An arginine, lying just past the end of an exposed β-strand, marks the site considered here on a DUF6886 family protein from Paenibacillus. An 86-residue minibinder is modelled against this site, with its second strand running alongside the target's. All structures and binding effects are computed rather than measured, and the predictions may be mistaken.

Target sequence: MKLYHFSDNPDIQRFEPRMIYEETEAKVWAIDEFHAPHYFFPRECPRVCVWPEEYTTEADLNLFFCMSTTQRIIAIESAWYDQVSNGHIYRYSFNPDDFVLHEPNAGYYISSVSVVPSNVERIDDLIGSITDLGIEFRVTPSLKPLKDLVLKSSLNYSMIRLRNAVM

Starting binder sequence: MSREQLSAEEIVERLDEMADEIEENGLPMLLLTAELPSDPEDAYDVLAELHEAIEGMPYVEEIAVKEEEGPVYVTVVLASLVEDNQ

The predicted pose of the binder on its target:
């Protein structure tokens, strides 16, 4: 199992649990490998990620994937294309032994202790990294039509930073 | 994991409380997962109302919907605006 943390900062030597107030449990957050590509983006970039599941109807499979050879689509808005195309991000890798599954639906793991990453990798080709995983990358003027159809669908999805989208 | 079926209004109320926890106590991230109604039109009504409500909410990082062995769940992730820098 592989766990990751994405950052604009290349120089993090140790991830400390974030403890702001004395009685609040502090945590280090990591994401699993399935959901990691949803973070191959500038932090503020809105994106819609959709994929079928066993419960997904044939009608929705046809509506969303009839012209696709993939099992997942990640869409952004045209206004973000240049920033994504020219962007980079640092991916920190962790030993999973220090983590426990916290939220399976979004693939979030937590650690209550300080964690030293086992590796850091600069990812310069964000779009290529997505497509190399067999994920369809889409660019559209507005995410709203896709969002509205997905909300009515039987697809799994993750919608990230949608407040920055043209809605 | 024990997850309740909640109305959109109940989810929003809990999200407001969680956002207050982040702001007051400096928590880096909180998650809420709720079971959606089994009827697709009722599930859509919850999601549509929820999506509209979160447009004005601070700290909303992600909203995710996923089926797990029958029931469909919605998860809302709230994250502090303080970066991953310790």
């Amino acid at each position: 199992m592989k766990l990751y943390h994405f950052s604009d900062n290349p120089d993090i030597q140790r991830f400390e649990p974030r403890m702001i107030y004395e009685e609040t449990e502090a945590k280090v957050w990591a994401i699993d490998e399935f959901h990691a590509p949803h973070y191959f983006f500038p932090r503020e970039c809105p994106r819609v990620c959709v994929w079928p599941e066993e419960y997904t109807t044939e009608a929705d499979l046809n509506l969303f994937f009839c012209m696709s050879t993939t099992q997942r689509i990640i869409a952004i808005e045209s206004a973000w294309y240049d920033q994504v195309s020219n962007g980079h991000i640092y991916r920190y890798s962790f030993n999973p032994d220090d983590f426990v599954l916290h939220e399976p639906n979004a693939g979030y793991y937590i650690s209550s202790v300080s964690v030293v990453p086992s590796n850091v990798e600069r990812i310069d080709d964000l779009i290529g990294s997505i497509t190399d995983l067999g994920i369809e990358f889409r660019v559209t003027p507005s995410l709203k039509p896709l969002k509205d159809l997905v909300l009515k669908s039987s697809l799994n999805y993750s919608m990230i930073r949608l407040r920055n989208a043209v809605m | 994991m024990s997850r309740e079926q909640l109305s959109a209004e109940e989810i929003v109320e809990r999200l407001d409380e969680m956002a207050d926890e982040i702001e007051e106590n400096g928590l880096p991230m909180l998650l809420l997962t709720a079971e959606l109604p089994s009827d697709p039109e009722d599930a859509y009504d919850v999601l549509a109302e929820l999506h509209e409500a979160i447009e004005g909410m601070p700290y909303v990082e992600e909203i995710a919907v996923k089926e797990e062995e029958g029931p469909v769940y919605v998860t809302v992730v709230l994250a502090s605006l303080v970066e991953d820098n310790q």

Binder residues E61, I63 and V65 pair through the backbone with target R161, M159 and Y157. The binder's second helix rests on target L151, and its first strand covers target W29 and Y108. Substitutions always refer to the binder, and each variant is compared with the baseline, the best design up to that point.

The first variant combines E24D and L31Y. Binder E24 has no stable partner, while L31 lies against target W29, E103 and Y108. Predicted binding is about the same, and neither substitution is kept. D24 remains free, and Y31 hydrogen-bonds to target H102 and touches E103 but leaves the two aromatic residues. The polar contacts may merely offset the lost packing.

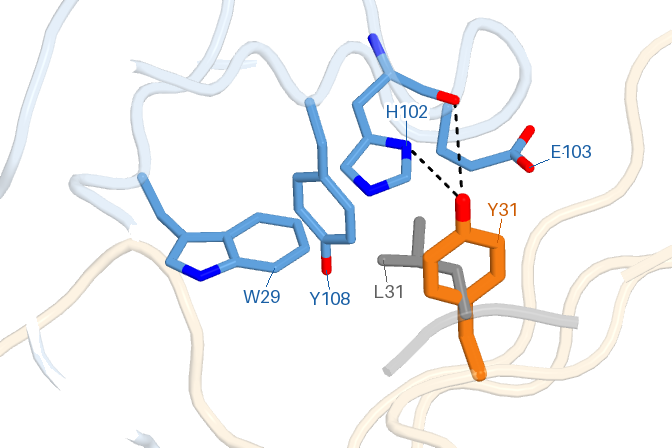
L31Y, with the old side chain in gray, the new one in orange, and target W29, H102, E103 and Y108 in blue. Here and below, any dashes link polar atoms that lie close in one sampled model; the text goes by what most predictions agree on, which may be fewer bonds.

L47F and Y73T replace a helix residue that grazes target L151 and Y157 and a strand residue that grazes target N105. The result is a large predicted loss. F47 meets target L151 and L162, T73 has no lasting contact, and the binder shifts, detaching its L31 and T33 from target E103. The ring may be too bulky beneath the helix, although the two effects cannot be separated.

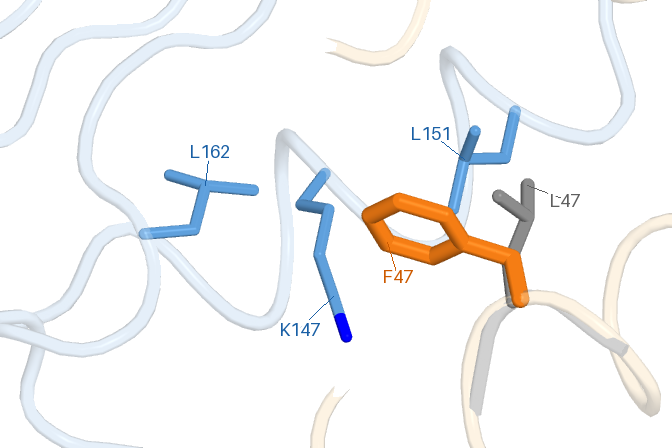
L47F near target K147, L151 and L162, with the old binder superposed on the new pose.

E62F and K66T both alter the pairing strand. Binder E62 hydrogen-bonds to target Y39, Y108 and S158 and touches I160, while K66 lies against target N105 and N156. This variant is predicted to bind far more weakly. The pairing slips: F62 now bonds to the backbone of target M159, and T66 moves to target S154–N156. A phenyl ring cannot replace the glutamate's hydrogen bonds, which may contribute to the slip.

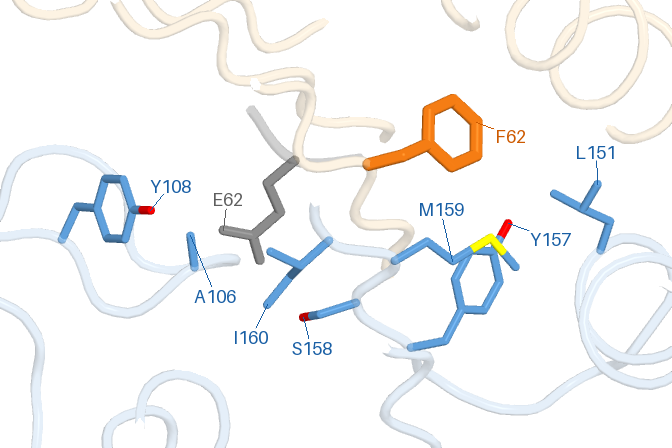
E62F with target Y108, L151 and Y157 through I160.

E69G removes the side chain of a loop residue that has no regular contact with the target. The modelled interaction gets stronger, and this design becomes the baseline. G69 makes no contact either, so the interface does not explain the gain. Glycine may ease the turn between the binder's second and third strands.

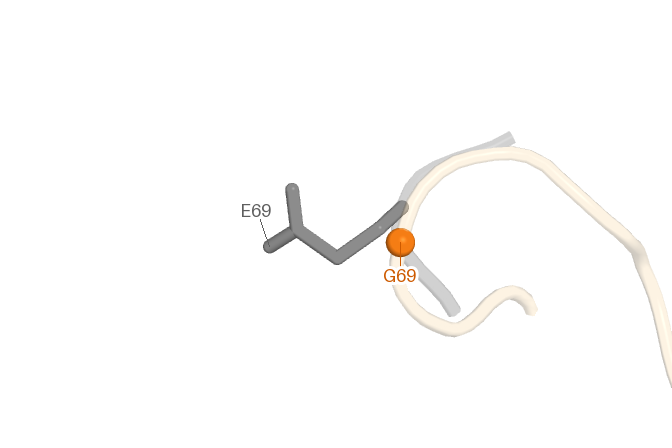
E69G, with no target residue close enough to be drawn.

E24D and N25L lie in the first helix, where binder E24 now brushes target Y21 and N25 rests on target T24. The prediction is essentially unchanged, so the baseline stays. D24 has no steady partner and L25 touches target E23, suggesting that this edge of the interface contributes little.

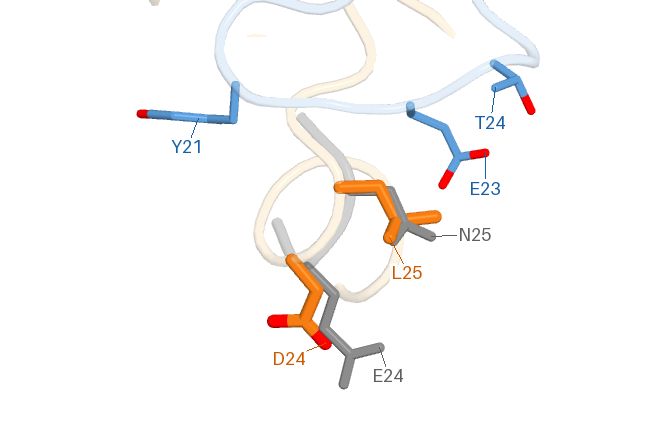
N25L and E24D beside target Y21, E23 and T24.

N85Y enlarges a residue in the binder's tail that only skims target R18. There is no clear predicted gain or loss, and the substitution is set aside. Y85 spreads across target H5, I12, F15, E16 and R18 and hydrogen-bonds to N9 and K27. Pinning down a flexible tail may cost about as much as these contacts return.

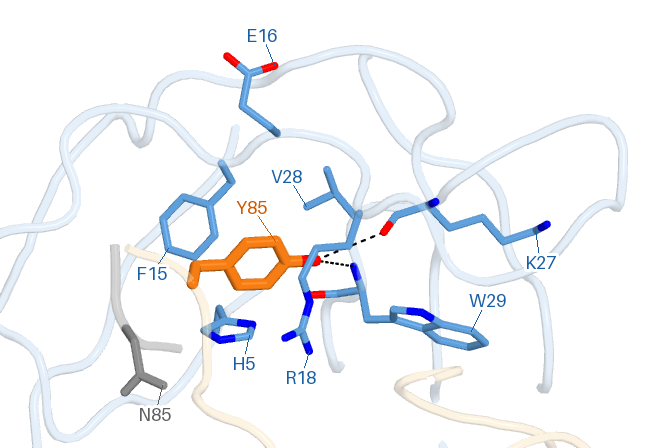
N85Y among target H5, F15, E16, R18 and K27, with the old binder overlaid on the new pose.

N25W and I63W introduce tryptophan where binder N25 touches target T24 and where I63 pairs with the backbone of target M159. A large predicted loss follows. W25 lies on target Y21, while W63 keeps the pairing and adds packing against target L151 and M159. The contacts show no obvious defect, though an indole at 63 could crowd the space between the binder's strand and helix.

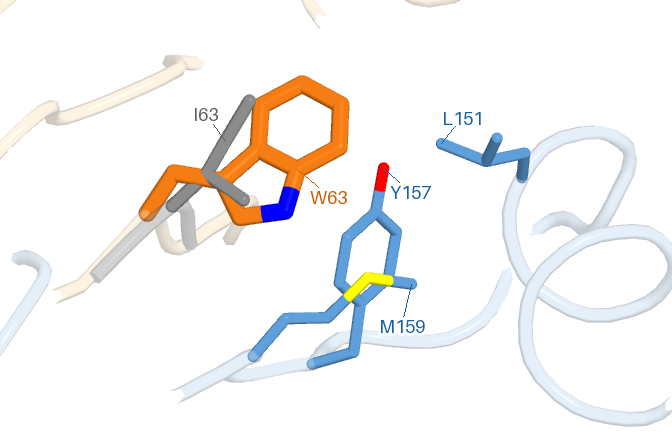
I63W next to target L151, Y157 and M159.

E83K reverses the charge of a tail residue that forms a salt bridge with target R43 and a backbone hydrogen bond to target R18. The modelled interaction gets much weaker. K83 keeps only a glancing contact with R43, probably because an attraction has become a repulsion on this arginine-rich surface.

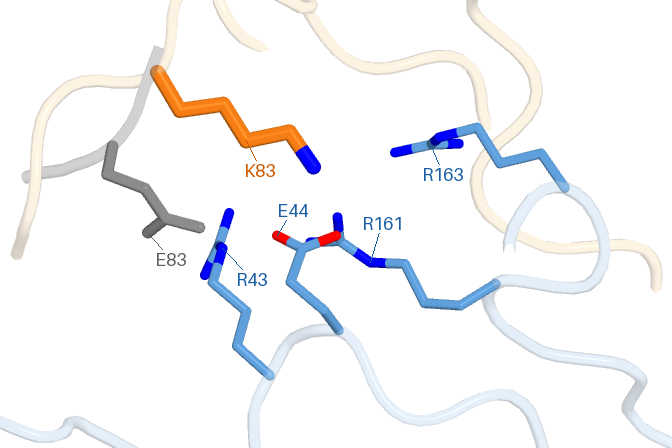
E83K near target R43, R161 and R163, with the old binder placed on the new pose.

E61Q is paired with Y73H. Binder E61 holds target R161 through backbone pairing, packing and a salt bridge, whereas Y73 just reaches target N105. Predicted binding weakens sharply. Q61 retains the pairing and hydrogen-bonds to target R161 and Y108, and H73 makes a backbone hydrogen bond to N105. The missing salt bridge is a plausible cause, but Y73H may share responsibility.

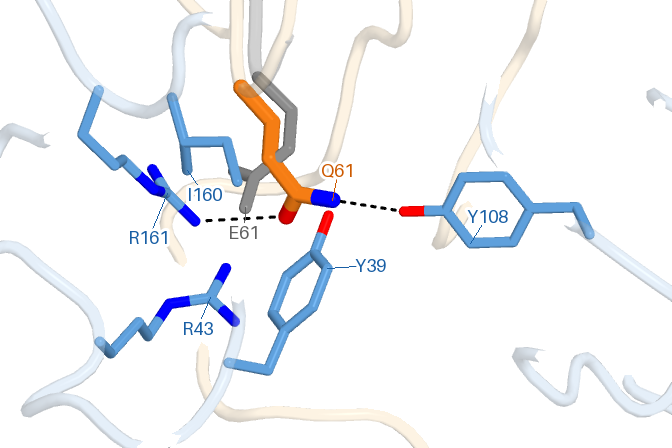
E61Q with target Y39, R43, Y108 and R161.

V72M lengthens a third-strand residue that sits against target Y55. This too is a large predicted loss. M72 finds no stable partner, and binder Y44 comes off target L151. A compact, β-branched valine probably supports the strand and fits the tyrosine better than flexible methionine does.

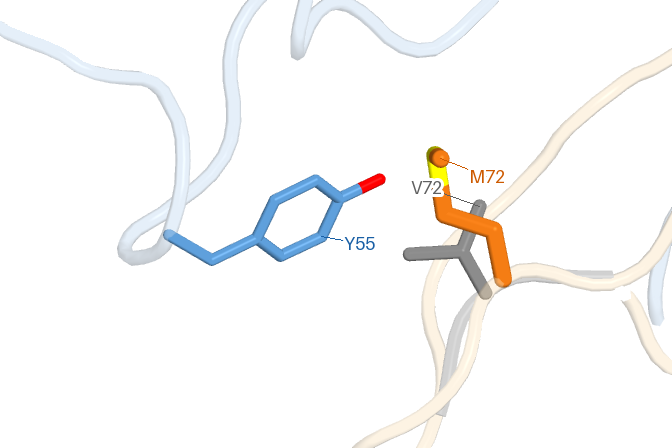
V72M beside target Y55.

E62A trims the glutamate that, in this baseline, hydrogen-bonds to target Y39 and S158 and touches I160. The variant is predicted to bind much more weakly. A62 still meets I160 but cannot make the hydrogen bonds. Since small and large nonpolar replacements both fare poorly, the position appears to need a polar group that reaches these hydroxyls.

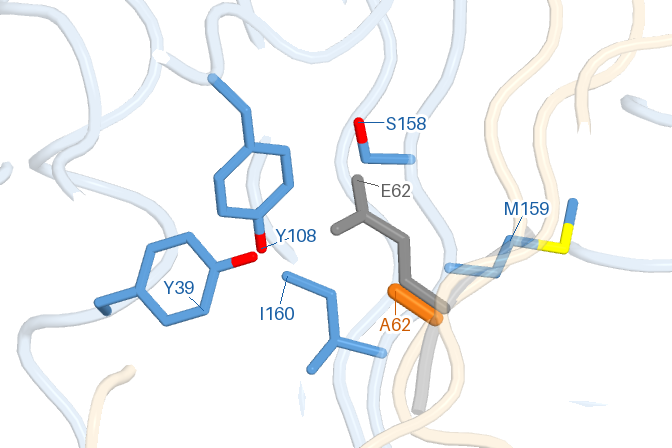
E62A with target Y39, Y108, S158 and I160.

V82D adds a negative charge at a tail position in marginal contact with target R18 and R43. Predicted binding stays about level, and the baseline is retained. D82 makes a backbone hydrogen bond to R43 but no salt bridge, so simply placing an acid near the arginines seems insufficient.

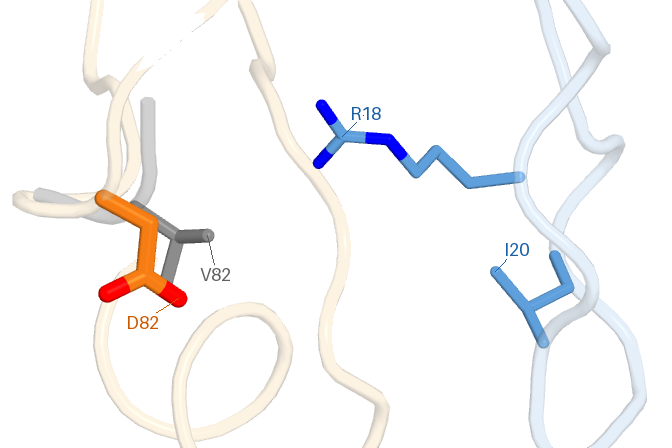
V82D near target R18 and I20.

I63S and Q86Y change the binder residue paired with target M159 and the terminal residue, which brushes target R14, E16 and R18. The modelled interaction gets weaker. S63 preserves the pairing, and Y86 settles on target H5. Serine may support the strand less well than isoleucine, although the altered tail could also be the cause.

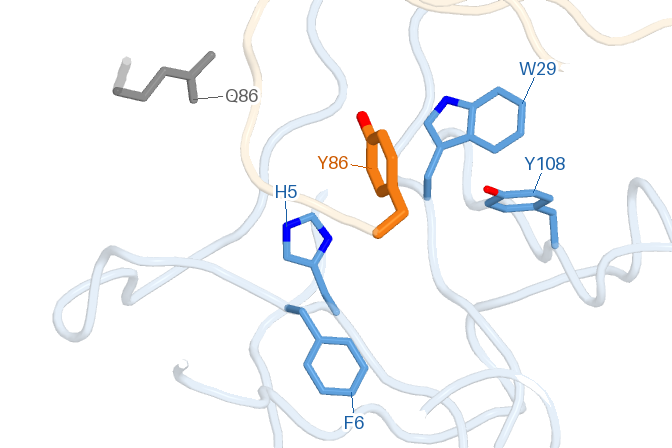
Q86Y near target H5, F6 and W29, with the old binder superposed on the new pose.

E61P and E67D affect opposite ends of the pairing strand. Binder E61 is the partner of target R161, while E67 touches target Y55, makes a backbone hydrogen bond to N156 and lies near the like-charged E53. The pair gives a large predicted loss. D67 keeps the Y55 and N156 contacts and is no longer close to E53. P61 retains a backbone bond to R161 but loses the packing and salt bridge, making it the likelier cause.

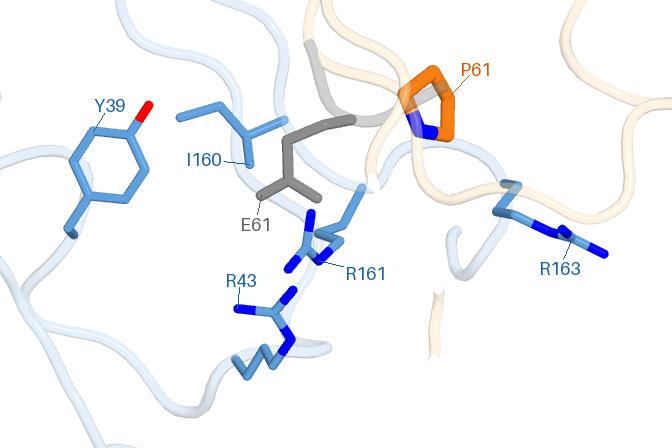
E61P with target Y39, R43, R161 and R163.

E61L alone replaces the glutamate that pairs and forms a salt bridge with target R161. The binder is predicted to bind far more weakly. Its pose shifts, and L61 pairs with target M159 instead. All three replacements at 61 remove the charge and accompany large losses, suggesting that the salt bridge matters and may help hold the strand in register.

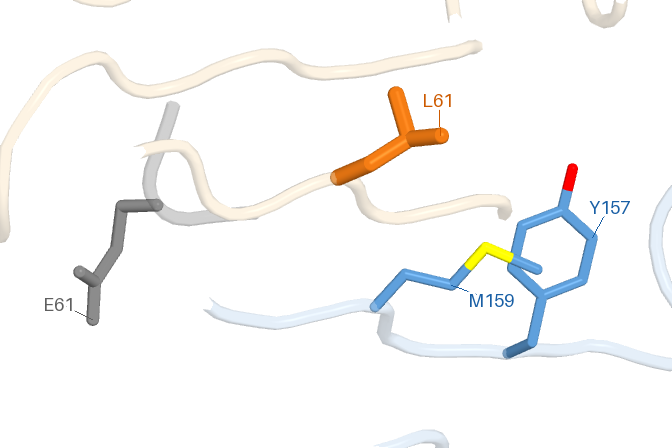
E61L beside target Y157 and M159, with the old binder overlaid on the new pose.

A64T is combined with N85Y. Binder A64 rests on target S158, and N85 lightly touches target R18. This variant is predicted to bind more tightly, and both substitutions are kept. T64 packs against S158 and takes over the hydrogen bond to it from binder E62. Y85 lies on target H5, I12 and F15, with a backbone hydrogen bond to N9. Because N85Y alone makes no clear difference, the gain probably involves the strand-favoring threonine, either by itself or together with the tyrosine.

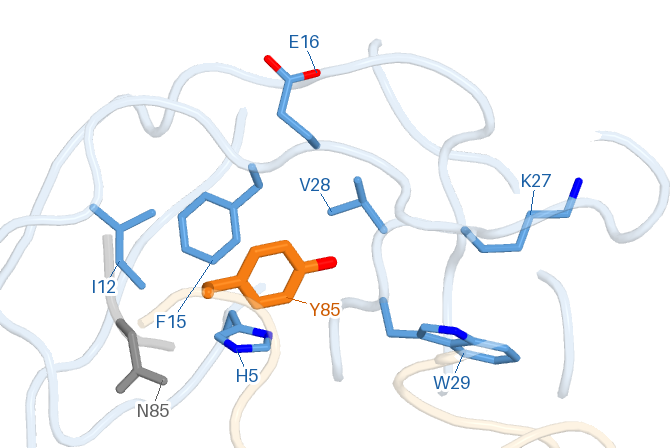
N85Y among target H5, I12 and F15, with the old binder placed on the new pose.

The best design overall carries A64T, E69G and N85Y. It is predicted to bind far more tightly than the starting binder, and its interface is modelled with confidence.

Final binder sequence: MSREQLSAEEIVERLDEMADEIEENGLPMLLLTAELPSDPEDAYDVLAELHEAIEGMPYVEEITVKEEGGPVYVTVVLASLVEDYQ

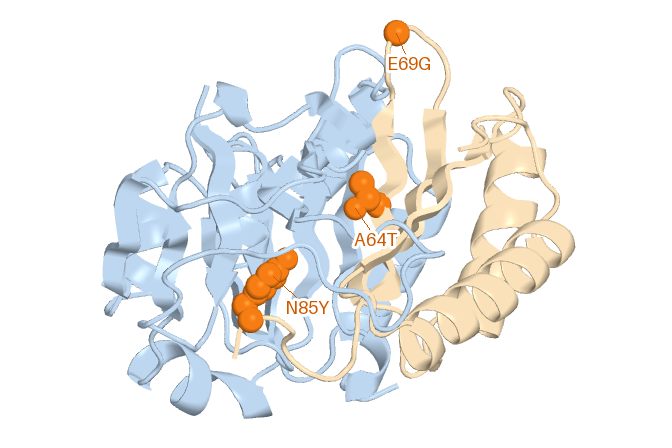
The whole final complex, with the target in pale blue, the binder in pale orange and the side chains that differ from the start as orange spheres.

The predictions favor a binder that pairs a strand, in register, with target Y157–R161. That strand does best with glutamate at 61 for target R161, glutamate at 62 for target Y39, isoleucine at 63, and probably threonine at 64 for target S158. Beyond it, the models prefer glycine in the loop at 69 and a compact valine at 72 against target Y55. Glutamate at 83 is favored over lysine, although its salt bridge to target R43 does not persist in the final model. Nonpolar packing on target W29, Y108 and L151 completes the interface. The changes to avoid are uncharged residues at 61, nonpolar ones at 62, positive charge facing R43 and, less certainly, bulky rings at 47 and 63. Added contacts from the binder's first helix or tail bring no clear predicted gain on their own.